Our target is an AcrR-family DNA-binding transcriptional regulator from Streptomyces, or possibly one domain of it.

Target sequence: MIWLMDDSAVVGRGSRRVGRGGRQRDDTRDADILDATLEVLAEVGYERMTMNAVAARAHAGKATVYRRWESKPQLVLDAFRHMGRTAKIEQPPDTGSLREDLRAMFKPGAIEEKQRKLSVTKGLLSMASQDLEVAEITNAVCIEPWASAFREMIDRAIARGEMADDVDLNMLSRLIPSLAAYRALVEGKSVDRPFLLDMVDKLLLPAAGVAPPVSD

Starting minibinder: MESAVDRFERFMNGLEPKKVEELSNSELIALFEPAVFTAAVRVAQGEPPEKYHKAIDRLLEELAKRR

Computed backbone of the complex, before any changes:
Amino acid sequence: MIWLMDDSAVVGRGSRRVGRGGRQRDDTRDADILDATLEVLAEVGYERMTMNAVAARAHAGKATVYRRWESKPQLVLDAFRHMGRTAKIEQPPDTGSLREDLRAMFKPGAIEEKQRKLSVTKGLLSMASQDLEVAEITNAVCIEPWASAFREMIDRAIARGEMADDVDLNMLSRLIPSLAAYRALVEGKSVDRPFLLDMVDKLLLPAAGVAPPVSD
Amino acid sequence: MESAVDRFERFMNGLEPKKVEELSNSELIALFEPAVFTAAVRVAQGEPPEKYHKAIDRLLEELAKRR
């Protein structure tokens, strides 16, 4: 019997941190509910998600959830704001080469997380108002985390003389994140490592004036 | 001041005053991101994607020429 050794079950704990009460933990409770919202969204999609399912997942009372969020759309929007605030990539790879830095960033786990964010964001776009707030949240979740890391990598490449300092940093840093969003949200295609490396070699490095690799 | 989404919609409707090849790199990226956002919203709401493919492909083709 292999009950506990099945490992596709990831590290994460199934249970919440229960038994820790107090006024200061009410804000921590909100974050737990928002995280549970994102998990339920990823599993069942917006249409099938319910506020009761979120409360159950978060080990929160229904009254607690409804007291803080008046509606499912409001809860979902706040969950995305929360995800945008926590999406920052700290310490991007630093290998001494722009191409290798980008290659090191596109690990399976990072790609899988990006795919998940794009999939959940597609649901937001179908239900939410097309106002400026949705655009800002989509940028914070889907574009800015990678763009911020790319800006740091490109700045280092400039500092070490790998590329000239007359490049359009805003264009270069946001190019691949925007192409990934287009591929997932408009074309309905997966964003995988071959696609991302093609965009590095065929689009980003040439635009930066960096020689592409000999092969492929 | 005109938003980048408004500029993309004018571009898609043939009302953009500059041709794609006349746009600076900054202007081109400034159109591309809101174009993707606008297309994603409209497609998610059930619009057919084909007209957005044409407009976005034209932007991508111009980006690919820039080195």

All structures and binding effects here are computed, not measured, and may be mistaken.

## Candidate 1

We begin with p.Phe32Met in the binder, which is predicted to impair binding. Phe32 rests against the target's Ser178 and Leu179, whereas the methionine version cannot be docked reliably. Perhaps this design needs the rigid ring to settle. The starting design remains our baseline.

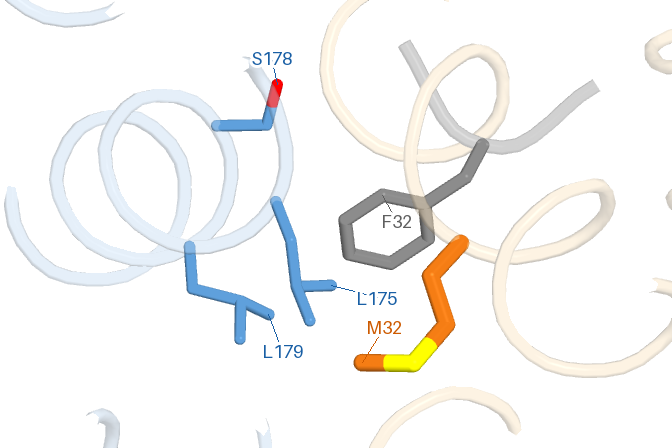
Here p.Phe32Met appears near target Leu175, Ser178 and Leu179, with the old side chain gray, the new one orange and target residues blue. Dashes in these pictures mark polar contacts in a single prediction; the description keeps to bonds found in a majority of the models.

## Candidate 2

Next comes p.His53Val, computed to be strongly favorable. His53 only grazes the target's Tyr182, Val186 and Glu187. With valine, the binder's backbone hydrogen-bonds to Tyr182, as does its Asp57, so the smaller side chain may let this helix seat better.

That apparently outweighs the costs: Asp57 nears the like-charged target Glu187, and the binder's Asn25, Glu33 and Leu63 lose contact with target Met171, Ser178 and Leu175, respectively. This becomes the baseline.

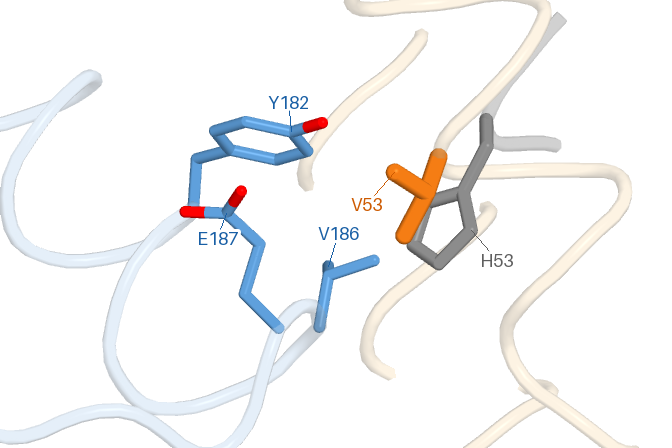
We see p.His53Val with target Tyr182, Val186 and Glu187.

## Candidate 3

With p.Arg42Lys, predicted binding is essentially unchanged. Arginine merely brushes the target's Gln130, and lysine keeps the charge without a lasting contact. We keep Arg42.

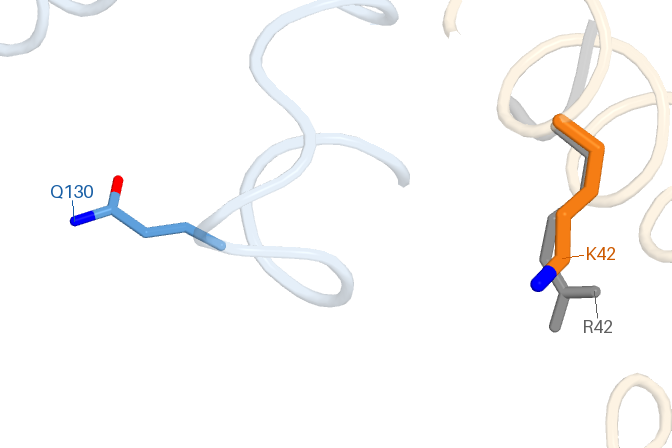
This is p.Arg42Lys beside target Gln130.

## Candidate 4

The combination p.Phe32Met/p.Thr38Val/p.Leu60Ile is predicted to improve binding. Ile60 keeps leucine's contacts with target Leu179 and Tyr182 and adds Leu203, which the binder's Leu63 now reaches too. Met32 holds Leu179 but gives up Ser178, and position 38 stays off the target.

Notice that Met32, unfavorable alone earlier, is accommodated in this setting. Better nonpolar packing around Leu203 may explain the gain, but no replacement can take sole credit. All three enter the baseline.

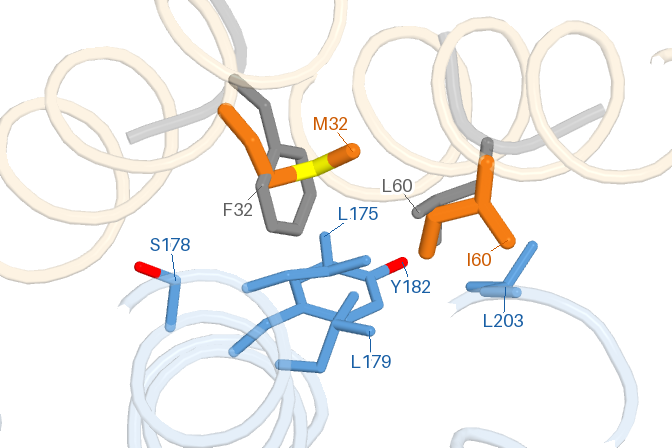
Here are p.Leu60Ile and p.Phe32Met among target Leu175, Ser178, Leu179, Tyr182 and Leu203.

## Candidate 5

For p.Ile29Met, the computed effect is neutral. Both side chains lie against the target's Met171, and methionine also reaches Leu172, so an extra contact need not pay. Ile29 stays.

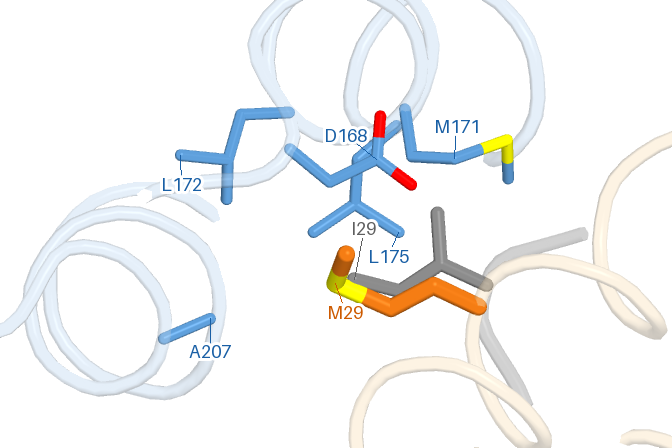
The view shows p.Ile29Met with target Asp168, Met171, Leu172, Leu175 and Ala207.

## Candidate 6

Now take p.Ala4Phe/p.Asn13Phe/p.Asn25Thr/p.Ser26Thr, which is computed to be favorable. None of the old residues has a lasting hold on the target. Phe4 now meets the target's Trp3, Thr26 skims its Met171, and Phe13 and Thr25 remain clear. The aromatic pairing is a plausible cause, though it is never tested alone. We carry all four forward.

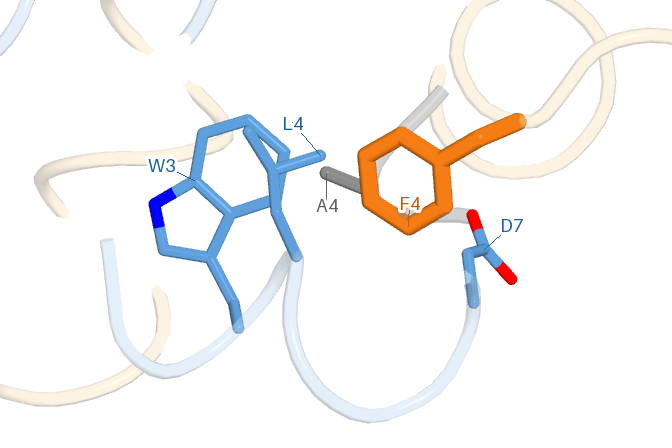
With the old binder overlaid on the new pose, p.Ala4Phe appears near target Trp3, Leu4 and Asp7.

## Candidate 7

A large predicted impairment of binding follows p.Val43Leu/p.Leu63Met/p.Ala64Asp. In the baseline, Leu63 nestles against target Leu175 and Leu203, Val43 grazes target Leu185 and Val186, and Ala64 grazes target Lys202 and Leu203.

The candidate has no dependable bound structure, so we can only suspect crowding, or a charge too near nonpolar surface. The baseline stands.

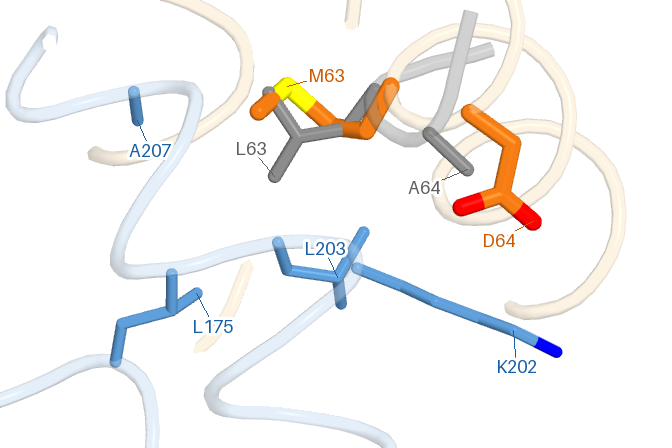
Overlaid on the baseline's pose, p.Leu63Met and p.Ala64Asp face target Leu175, Lys202, Leu203 and Ala207.

## Candidate 8

The replacement p.Ala30Met makes no real difference to predicted binding. It turns a glancing touch on the target's Met171 into fuller packing, to no evident benefit. We retain alanine.

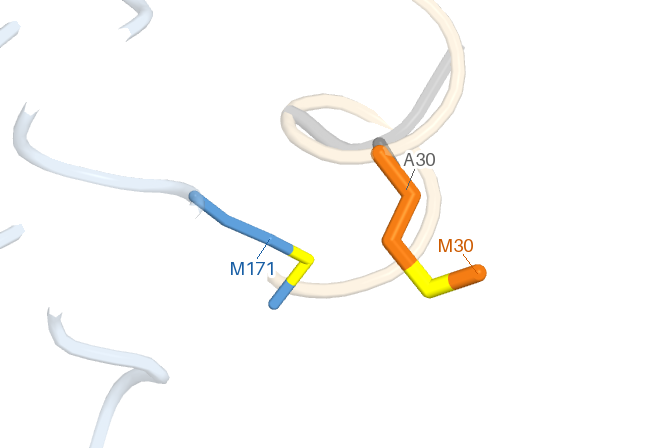
Here p.Ala30Met sits by target Met171.

## Candidate 9

Together, p.Arg7Asp/p.Val36Ile/p.Ile56Glu/p.Ile60Leu are computed to be highly unfavorable. Position 7 stays away from the target, and Ile36 adds target Ser178 to valine's partners, Ala181 and Tyr182. Glu56 still lies against Tyr182, but brings a charge where isoleucine offered hydrocarbon. Leu60 keeps target Leu179 and loses Tyr182.

The binder's Val53 also loses its backbone hydrogen bond to Tyr182, and its Phe37 leaves target Thr138. Disturbance around the tyrosine seems a likely cause. We keep none of these replacements.

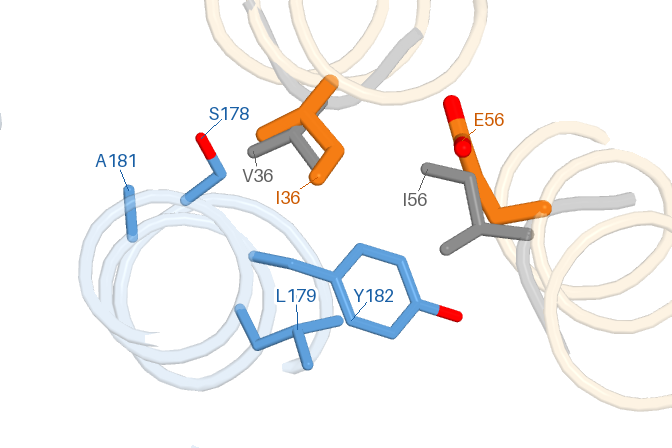
We see p.Val36Ile and p.Ile56Glu with target Ser178, Leu179, Ala181 and Tyr182.

## Candidate 10

We turn to p.Arg7Ala/p.Ile29Tyr/p.Pro34Tyr/p.Val43Glu, predicted to impair binding severely. Arg7 has no stable partner on the target, but Ile29 covers its Met171, Pro34 its Trp3, and Val43 borders its Leu185 and Val186.

No trustworthy pose emerges. Bulky tyrosines may not fit, and glutamate may suit that greasy edge poorly. The baseline is unchanged.

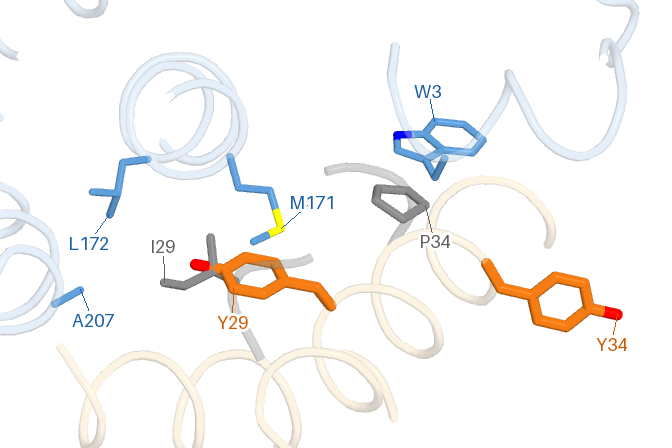
Placed on the baseline's pose, p.Pro34Tyr and p.Ile29Tyr appear with target Trp3, Met171, Leu172 and Ala207.

## Candidate 11

For p.Arg42Ala/p.Ala44Met/p.Ile56Gln/p.Leu63Met, the computed effect is again very unfavorable. In the baseline, Ala44 fits against target Leu125 and Ser126, Ile56 against Tyr182, and Leu63 against Leu175 and Leu203, while Arg42 just reaches Gln130.

The new placement is uncertain. Methionine might overfill alanine's space, and glutamine might be too polar for the tyrosine ring. We set this candidate aside.

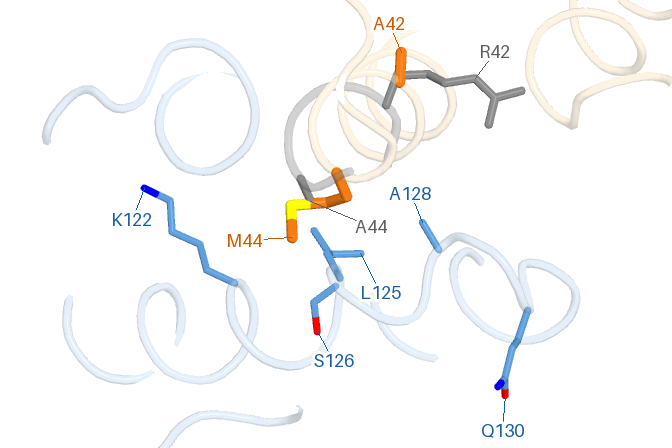
This view has p.Ala44Met and p.Arg42Ala near target Lys122, Leu125, Ser126, Ala128 and Gln130.

## Candidate 12

The set p.Pro34Lys/p.Ala44Ser/p.Ile60Glu/p.Leu63Ile is predicted to impair binding greatly, and gives no reliable complex. Each original residue packs against the target: Pro34 at Trp3, Ala44 at Leu125 and Ser126, Ile60 at Leu179 and Tyr182, and Leu63 at Leu175 and Leu203.

Burying glutamate would cost it its surrounding water, which makes Glu60 one suspect among several. We stay with the baseline.

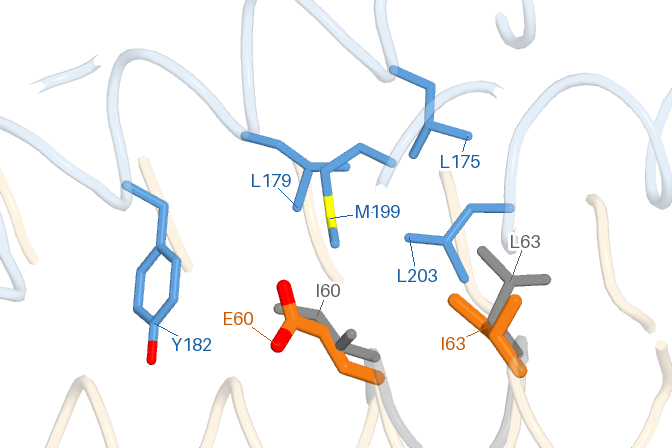
Superimposed on the baseline's pose, p.Ile60Glu and p.Leu63Ile face target Leu175, Leu179, Tyr182, Met199 and Leu203.

## Candidate 13

Consider p.Arg7Thr/p.Pro34Arg/p.Val36Leu, which is computed to be unfavorable. Position 7 remains out of contact, Arg34 forfeits proline's packing on target Trp3, and Leu36 keeps target Tyr182 but trades Ala181 for Ser178.

The binder seems to shift. Its Thr25 gains target Val167 and its Thr26 hydrogen-bonds to the backbone of target Asp168, but its Met32 leaves Leu175 and Leu179, and its Phe37 leaves Thr138. Those peripheral gains apparently cannot repay the central losses, and the baseline holds.

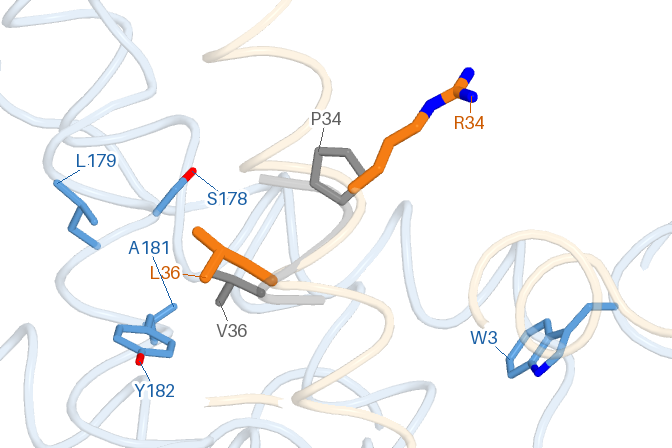
Here are p.Val36Leu and p.Pro34Arg with target Trp3, Ser178, Leu179, Ala181 and Tyr182.

## Candidate 14

Predicted binding hardly moves with p.Ser3Asn. Neither polar side chain engages the target steadily from this binder loop, so Ser3 remains.

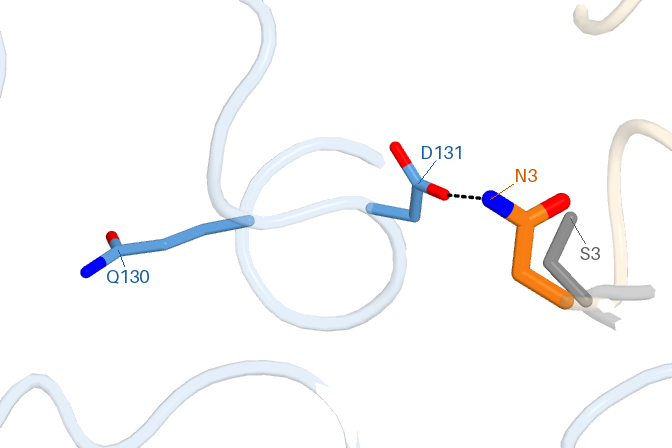
We see p.Ser3Asn near target Gln130 and Asp131.

## Candidate 15

The replacement p.Ala30Gly is computed to be neutral. Glycine, like alanine, only skirts target Met171, and the binder's Ile60 picks up target Leu203 without a clear benefit. Ala30 stays.

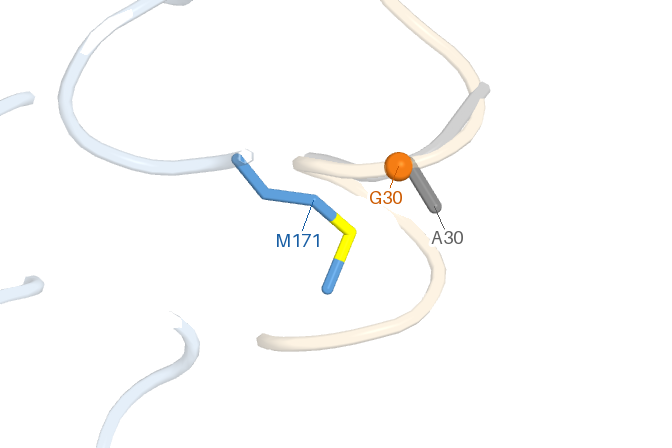
This is p.Ala30Gly next to target Met171.

## What the predictions favor

The best design is candidate 6, which includes the replacements from candidates 2 and 4. It has a confidently modelled interface and is predicted to bind far better than the start.

Final sequence: MESFVDRFERFMFGLEPKKVEELSTTELIALMEPAVFVAAVRVAQGEPPEKYVKAIDRLIEELAKRR

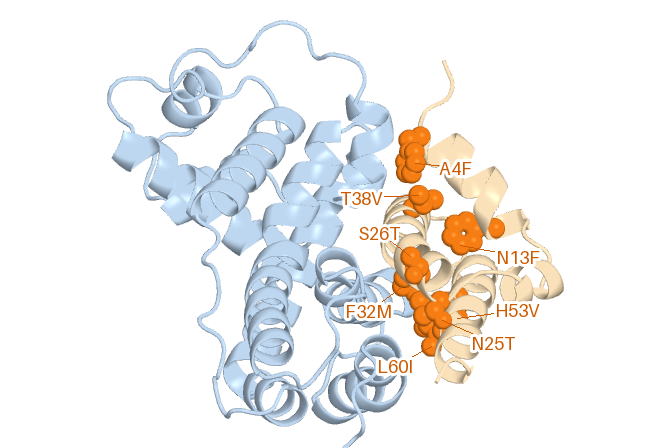
The whole final complex shows the target in pale blue, the binder in pale orange and side chains that differ from the start as orange spheres.

So what does this target want? The predictions favor a mostly nonpolar face built around its Tyr182. The binder's Val36, Ile56 and Ile60 pack on that ring, while Asp57 and the backbone of compact Val53 hydrogen-bond to the residue. The binder's Met32, Ile60 and Leu63 cover target Leu175, Leu179 and Leu203 with aliphatic chains.

Further along, the binder's Phe4, Pro34 and Phe37 set their rings against target Trp3. Small alanines at binder positions 39, 40 and 44 fit target Val186, Leu185 and Leu125, and the binder's Glu33 forms a salt bridge with target Arg174. Binder positions 3, 29, 30 and 42 tolerate the single replacements tried, without predicted gain.

The predictions argue against charged or polar side chains at binder positions 34, 56 and 60, extra bulk at 36, 43 and 44, and replacing Leu63. Those warnings all come from combined replacements, so each is tentative on its own.